# Mutational analysis of a nanobody designed against a bacterial DUF7718 domain-containing protein

Target, a bacterial DUF7718 domain-containing protein: MKIVEYVTPLGIDGRRRTRHVRIGSKIIEFVVQYEIKINNEWYPIVRYDTSHGFAHKDRLSYKGDVIKEELPFNDLNLALTFAEKDLKDNWQKYKEHFLKEVIKYD

Starting nanobody (the binder), numbered sequentially: QVQLQESGGGLVQPGGSLRLSCAASGFTLDDLLMSWVRQAPGEGREWVSSIILDVDEKYYADSVKGRFTIARDNVKNTLYLLMDSLKSDDTAVYYCARASVSPDGRPSWGQGTQVTVSS

The two are predicted to dock like this:
């Protein structure tokens, strides 16, 4: 059983945190999270993780509300690949959407 | 508006073949990932196959490897599932599905197409 953890910068105020656990080449659990720093506090915006053996996507609001999305696949290696690619490709869209919500709730 | 419409199901004998189609509208098949998922009566959803479109990487559940093929036609904006060597255990409603890659997006599911494998 091997645990891998790393952080990838996404812009000047954001990062993607990845943790996954594997047996051989098979992923058995993971968390991939995009978060941004506002006023010296980190806010999670999008989190992909595994619960009860399947992957799902959570979108988090500034107030802490969570919108859960079940993914239409349960191969965890595929799910990890998808999660990292989505956040690598789309983090700016997620950031812009989140910041609009911050203004709306001010 | 994103819409997915499955077709091509039917009644077939064991060992037979079918081709399922998923017509997409409201977007082009350049999304990150498309999937086929099936649901047999009284059971939960079972993932069947996925394709990561921009790299053309194809994935299959162990239960269908070597028998099913996922494919796409960008001109017709259509996803396919080619099913060979069908077994009674393949009887289910088959759905195509799209994972969200946007902050406002929801996964999109079609209405499903029935596949029945019976002697």
């Amino acid at each position: 059983m091997k645990i891998v953890e790393y952080v990838t910068p996404l812009g000047i105020d954001g990062r993607r945190r990845t943790r996954h656990v594997r047996i051989g080449s098979k992923i058995i659990e993971f968390v991939v999270q995009y978060e941004i720093k506002i006023n010296n506090e980190w806010y999670p915006i999008v989190r992909y993780d595994t619960s009860h053996g399947f992957a799902h996507k959570d979108r988090l609001s500034y107030k802490g509300d969570v919108i859960k999305e079940e993914l239409p696949f349960n191969d965890l290696n595929l799910a990890l690949t998808f999660a990292e690619k989505d956040l690598k490709d789309n983090w700016q869209k997620y950031k812009e959407h989140f910041l609009k919500e911050v203004i709306k709730y001010d | 508006q994103v819409q997915l419409q499955e077709s091509g199901g039917g009644l077939v004998q064991p060992g037979g073949s079918l081709r399922l189609s998923c017509a997409a509208s409201g977007f082009t098949l350049d999304d990150l990932l498309m999937s086929w998922v099936r649901q047999a009566p009284g059971e939960g959803r079972e993932w069947v196959s996925s394709i990561i479109l921009d790299v053309d990487e194809k994935y299959y559940a162990d239960s269908v490897k070597g028998r099913f093929t996922i494919a796409r036609d960008n001109v017709k904006n259509t996803l396919y599932l080619l099913m060979d060597s069908l077994k009674s255990d393949d009887t289910a409603v088959y759905y195509c599905a799209r994972a969200s890659v946007s902050p406002d997006g929801r996964p999109s599911w079609g209405q499903g197409t029935q596949v029945t494998v019976s002697s």

All structures and mutational outcomes are predicted computationally, not measured by experiment.

1. A99Y/S102V alters CDR3 of the starting binder, where Ala99 rests against target Pro72 and Phe82, and Ser102 grazes target Lys57, Arg59 and Tyr94. The mutant is strongly disfavored by the calculation, and the starting design is kept. No reliable binding mode emerges. Tyrosine may be too large for the space around Ala99, but its effect cannot be separated from that of the valine.

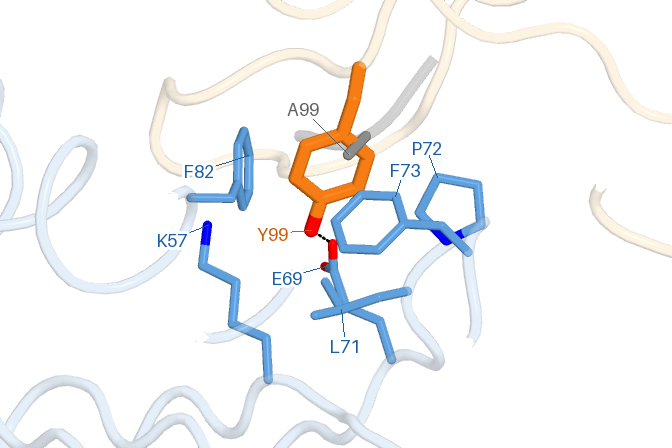
A99Y near target Pro72, Phe73 and Phe82, with the old side chain in gray, the new one in orange and target residues in blue. The close-ups each come from a single predicted structure, whose polar contacts are dashed; some don't hold up in repeat predictions, and the text doesn't count them.

2. S102G removes the serine side chain from the same lightly contacting CDR3 position. This mutation is predicted to be beneficial and gives the best design so far. The Gly102 backbone hydrogen-bonds to target Asp86 and Tyr94, although binder Gly105 loses its backbone hydrogen bond to target Arg59. Glycine's small size and flexibility probably let the main chain approach these polar groups.

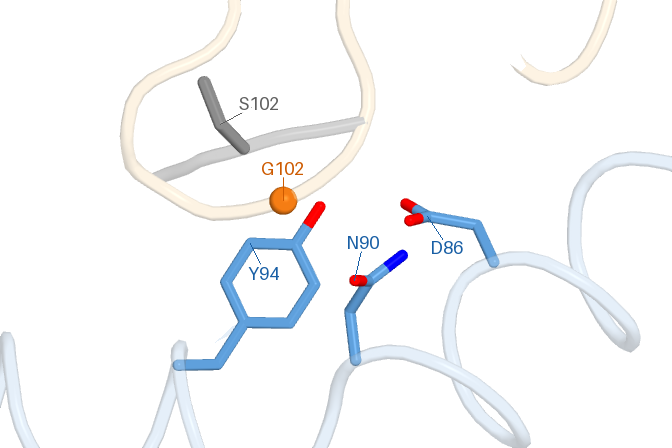
S102G with target Asp86, Asn90 and Tyr94.

3. V101L/G102S enlarges binder Val101, which contacts target Phe82, and restores serine in place of the hydrogen-bonding Gly102. The pair ranks far worse than the best design so far. The mutant cannot be placed on the target with confidence. Reversing the favorable glycine substitution plausibly contributes, while the role of leucine is unresolved.

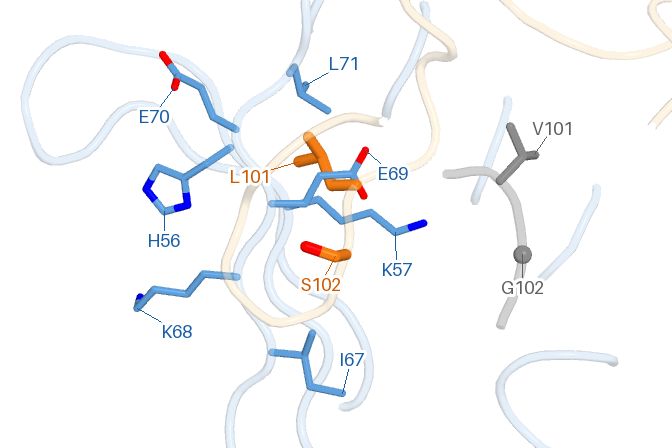
V101L/G102S superimposed on the earlier design's pose, near target Lys57, Glu69 and Leu71.

4. A99L lengthens the CDR3 side chain that lies against target Pro72 and Phe82. It is predicted to weaken binding and is not retained. Leu99 additionally reaches target Phe73, and the binder's Gly102 backbone gains a hydrogen bond to target Lys57, but binder Ala97 loses contact with target Pro72. The extra bulk may displace neighboring residues from the proline.

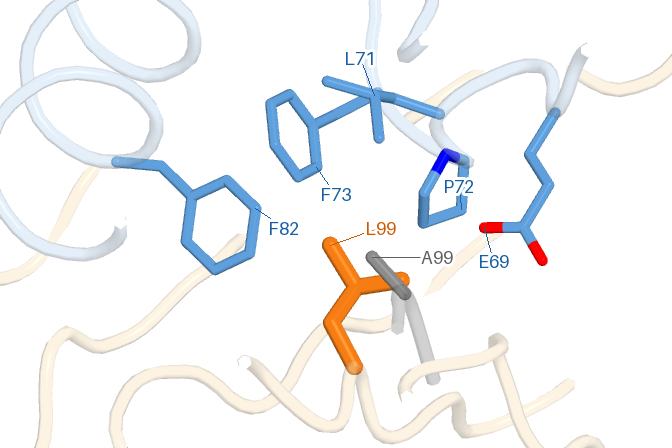
A99L with target Pro72, Phe73 and Phe82.

5. D56G/V101F replaces Asp56 in CDR2, which has no persistent target contact, and Val101 in CDR3, which touches target Phe82. The calculation favors this mutant, and both mutations are carried forward. Phe101 extends across target Phe82, Lys85 and Asp86, whereas Gly56 stays out of the interface. In the binder framework, Ser35 gains a hydrogen bond to the backbone of target Pro72, and Val37 and Arg45 meet target Phe54. Broader coverage of the target helix by the aromatic ring is a plausible explanation, though neither mutation is tested alone.

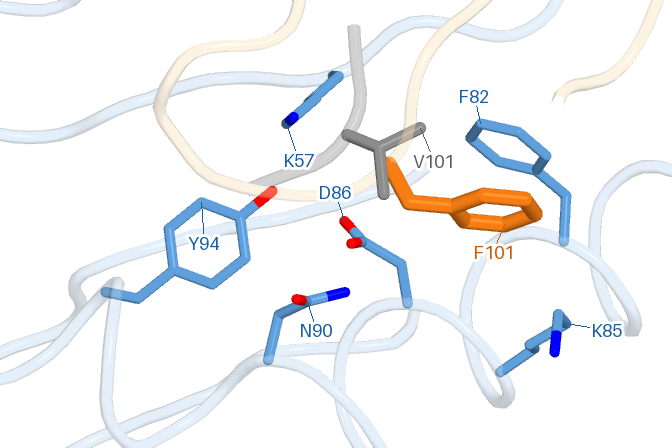
V101F with target Phe82, Lys85 and Asp86.

6. L32N/P107T changes Leu32 in CDR1, which at this stage makes no consistent contact, and Pro107 in CDR3, which lies against target Glu69. The combination is predicted to stabilize the complex and becomes the best design so far. Thr107 hydrogen-bonds to target Glu69 through both backbone and side chain, bonds to the backbone of target Glu70, and touches target Pro72. Binder Ile52 and Arg106 also gain contacts with target Lys85 and Arg59, respectively, while binder Asn32 remains unengaged. Threonine supplies an amide hydrogen and a hydroxyl that proline lacks, which could explain the gain, although L32N may also contribute.

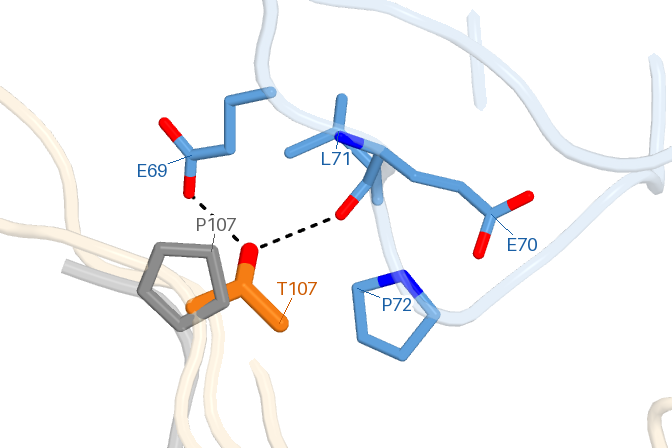
P107T with target Glu69, Glu70, Leu71 and Pro72.

7. L33V/S100D shortens Leu33 in CDR1, which contacts target Phe73, Leu78 and Phe82, and introduces a charge at Ser100 in CDR3, which only brushes target Lys57 and Phe82. The predicted effect is neutral, and neither mutation is kept. Val33 holds both phenylalanines but misses target Leu78, and Asp100 stays peripheral. Other losses include the contact of binder Trp47 with target Leu78 and the hydrogen bond from binder Thr107 to target Glu70. The contacts do not explain why these losses are tolerated.

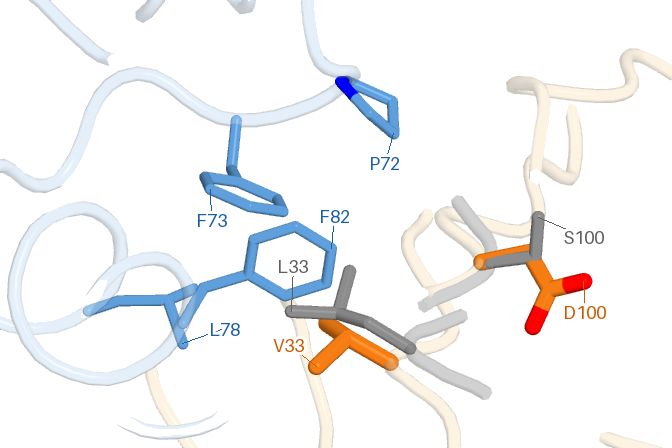
L33V/S100D with target Phe73, Leu78 and Phe82.

8. V55S/A99L combines a change at Val55, a CDR2 residue outside the interface, with enlargement of binder Ala99 beside target Pro72 and Phe82. This mutant is predicted to be strongly deleterious. Leu99 again reaches target Phe73, but binder Ser35 loses its hydrogen bond and packing with target Pro72, and binder Val37 separates from target Phe54. Leucine may act as a wedge that holds the framework away from the target.

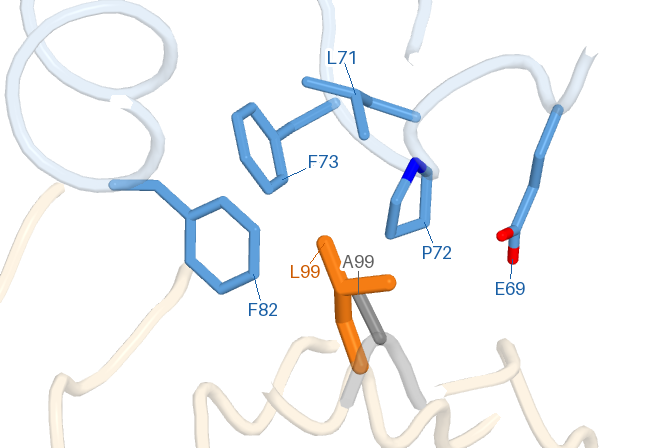
A99L beside target Leu71, Pro72, Phe73 and Phe82.

9. L33V/K58T trims binder Leu33, which faces target Phe73, Leu78 and Phe82, and replaces the noncontacting Lys58 in CDR2. It ranks about level with the best design so far, which is retained. Here Val33 keeps all of leucine's partners. Binder Ser35 and Val37 lose their contacts, while binder Trp47 and Tyr59 pick up target Asn74 and Asp75, respectively. These gains and losses may offset each other.

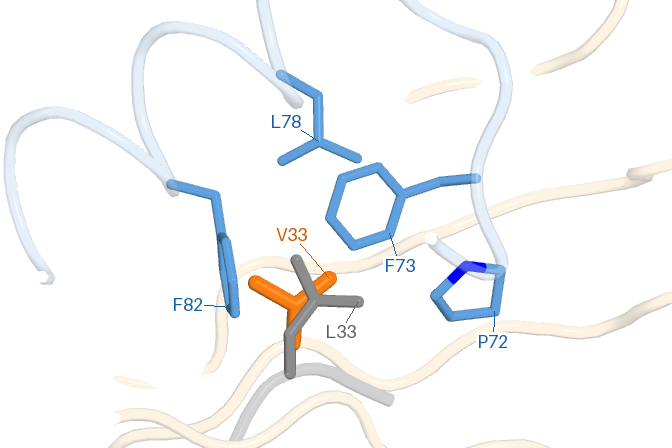
L33V with target Pro72, Phe73, Leu78 and Phe82.

10. L33V/A99L shrinks binder Leu33 and enlarges binder Ala99, both of which touch target Phe82. The calculation disfavors the pair. Leu99 gains target Phe73, Val33 loses target Leu78, and binder Ser35 and Val37 disengage from target Pro72 and Phe54. Removing volume at position 33 apparently does not make room for it at position 99.

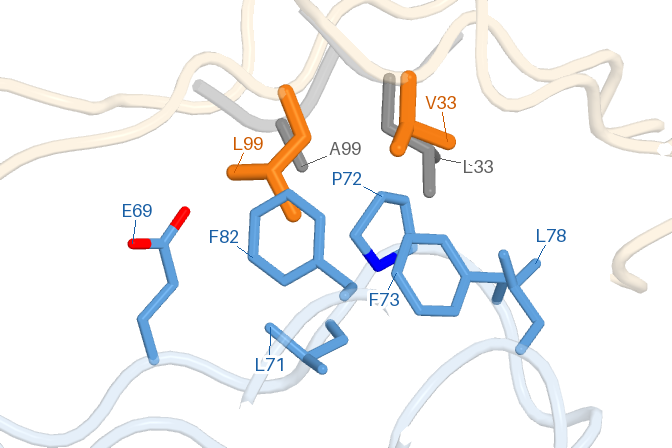
L33V/A99L with target Pro72, Phe73, Leu78 and Phe82.

11. A99L is now made alone in the best design so far, where the alanine still contacts target Pro72 and Phe82. It is predicted to destabilize the complex. New contacts join binder Leu99, Ile52 and Asp54 to target Phe73, Thr81 and Lys85, respectively, yet those of binder Ser35 and Val37 disappear. Leucine is thus sufficient to disturb the modelled framework contacts, and the added packing does not seem to compensate.

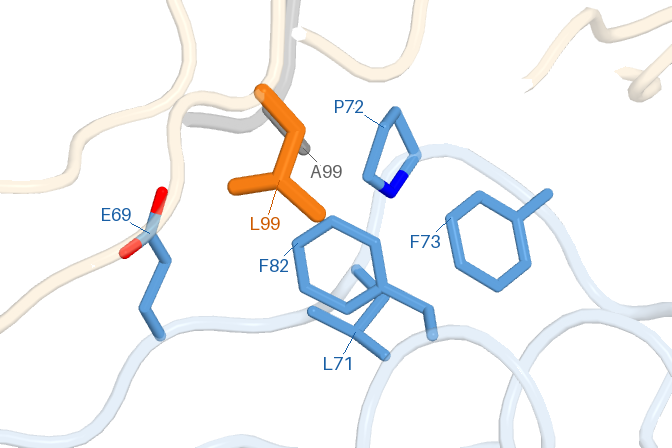
A99L near target Glu69, Pro72, Phe73 and Phe82.

12. D31A/A99L removes the charge of Asp31, a CDR1 residue with no lasting target contact, and again replaces the binder alanine next to target Pro72 and Phe82. Binding is predicted to weaken greatly. Leu99 adds target Phe73 and binder Ile52 adds target Thr81, with the same framework losses as in mutant 11. Ala31 has no steady partner, so the contacts leave the larger penalty unexplained.

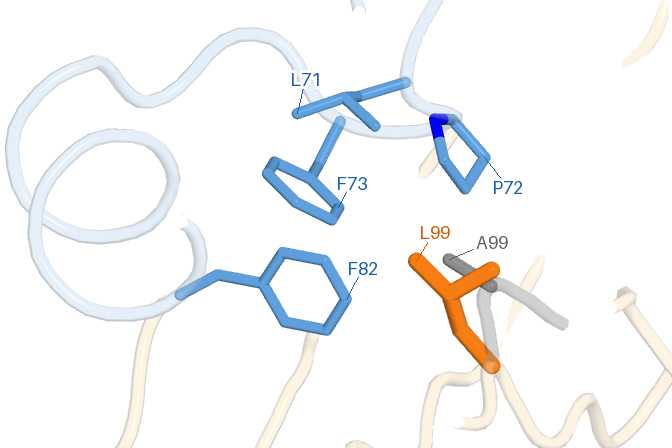
A99L among target Leu71, Pro72, Phe73 and Phe82.

13. D30N/A99L neutralizes Asp30, another noncontacting CDR1 residue, alongside the same replacement of binder Ala99 at target Pro72 and Phe82. This mutant ranks worse than the best design so far. Asn30 stays clear of the target, and Leu99 touches only the residues that alanine already reached. Binder Ser35 and Val37 again lose their partners, consistent with crowding around target Pro72.

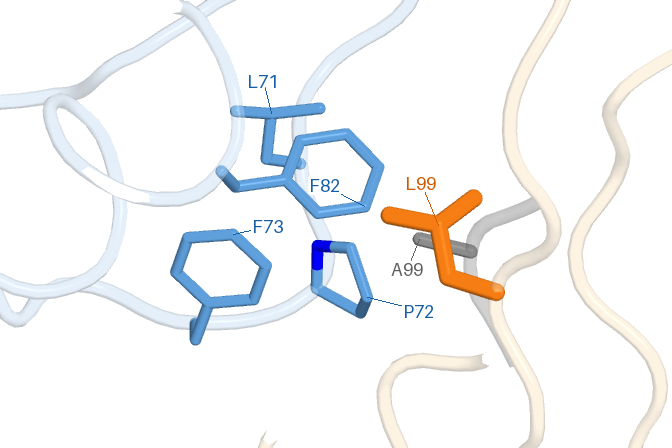
A99L and target residues Leu71, Pro72, Phe73 and Phe82.

14. D31S/Y59T alters the unengaged binder Asp31 and removes the ring of Tyr59 in CDR2, which leans on target Leu78. The mutations are predicted to be neutral together and are not adopted. Ser31 remains outside the interface, Thr59 makes only marginal contact with target Leu78, and binder Ile52 loses target Lys85. The tyrosine ring therefore seems to contribute little, perhaps because other binder residues also cover that leucine.

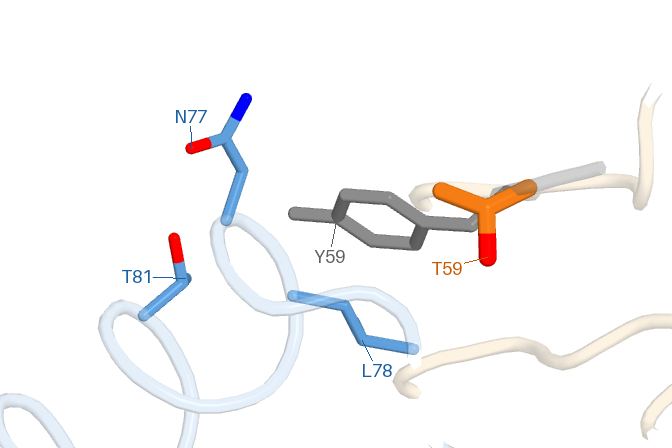
Y59T with target Asn77, Leu78 and Thr81.

15. A99L/S100D changes adjacent CDR3 residues: Ala99, against target Pro72 and Phe82, and Ser100, loosely touching target Lys57 and Phe82. A large destabilization of the complex is predicted. Leu99 gains target Phe73, binder Ser35 and Val37 lose their contacts, and Asp100 merely grazes target Phe82. Aspartate is tolerated in mutant 7, so it may be costly only when leucine has already shifted the loop, although the contacts do not establish this.

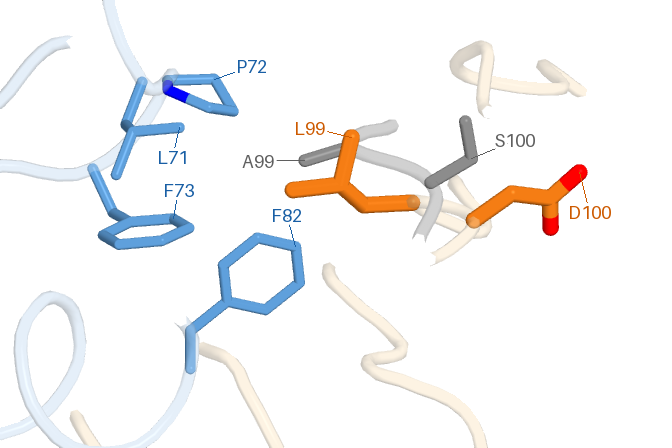
A99L/S100D with target Leu71, Pro72, Phe73 and Phe82.

16. P103F/T107K replaces binder Pro103, which sits against target Lys93 and Tyr94, and binder Thr107, which hydrogen-bonds to target Glu69 and Glu70. The calculation strongly disfavors this mutant. Its orientation on the target is too uncertain for contacts to be assigned. Loss of proline's rigidity, loss of threonine's hydroxyl or the bulk of either new side chain could be responsible.

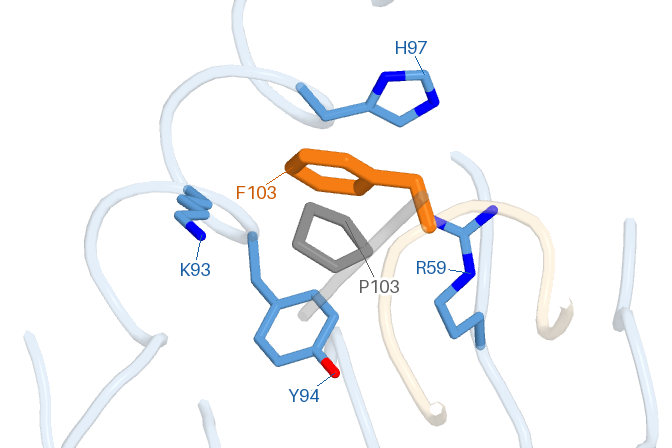
P103F with target Arg59, Lys93, Tyr94 and His97.

17. E57L puts a hydrophobic residue in place of Glu57 in CDR2, which just reaches target Thr81. Predicted binding is essentially unchanged, and the mutation is not kept. Leu57 finds no stable partner, and binder Arg106 loses its packing against target Arg59. Position 57 probably lies too near the edge of the interface for leucine to be buried.

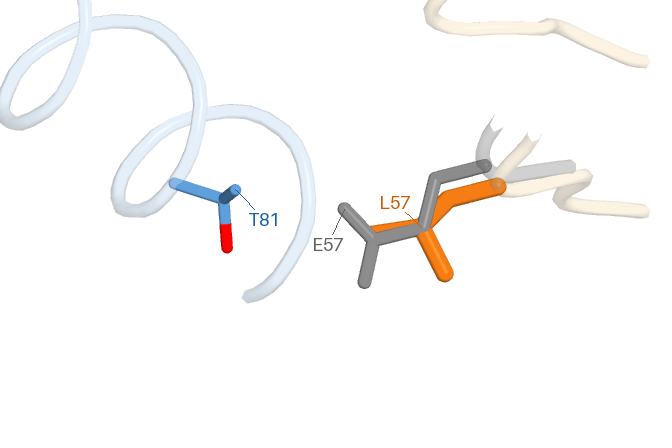
E57L with target Thr81.

The best design overall is mutant 6, which carries L32N/D56G/V101F/S102G/P107T. It ranks far better than the starting design, and its interface is predicted with moderate confidence.

Final nanobody: QVQLQESGGGLVQPGGSLRLSCAASGFTLDDNLMSWVRQAPGEGREWVSSIILDVGEKYYADSVKGRFTIARDNVKNTLYLLMDSLKSDDTAVYYCARASFGPDGRTSWGQGTQVTVSS

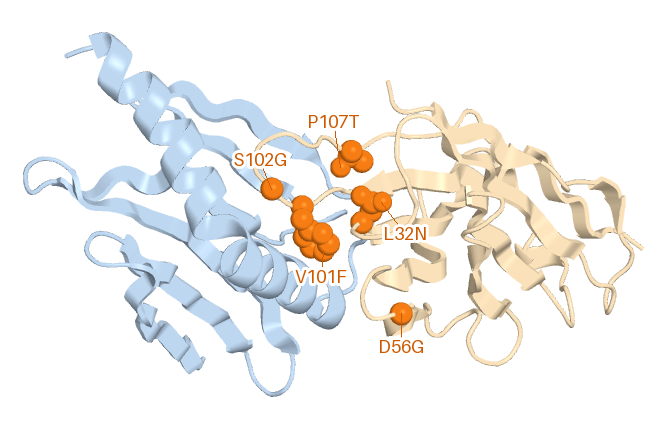
The final complex, with the target in pale blue, the binder in pale orange and the side chains that differ from the start as orange spheres.

The predictions favor a binder that closely covers the hydrophobic surface formed by target Phe54, Pro72, Phe73, Leu78 and Phe82. Binder Leu33, Ala97, Ala99 and Phe101 provide this coverage together with framework Val37, Trp47 and Trp109. Position 99 is best kept small, whereas position 101 accommodates an aromatic ring along the target helix, a change favored in combination with D56G.

Around this core, the predictions favor a CDR3 that can hydrogen-bond through its main chain. Glycine at position 102 engages target Lys57, Asp86 and Tyr94 in the final model and is the only substitution shown to be favorable on its own. Threonine at position 107, introduced with L32N, offers a short polar side chain and a free backbone amide beside target Glu69 and Glu70. Modelled salt bridges link binder Arg45 to target Glu70 and binder Asp54 to target Lys85, but their importance is untested.

Valine at binder position 33, threonine at 59 and leucine at 57 appear tolerated without predicted benefit. The calculations argue against the pairs V101L/G102S and P103F/T107K and, most consistently, against added bulk at position 99, where leucine usually gains a contact of its own while neighboring binder residues lose theirs with target Pro72.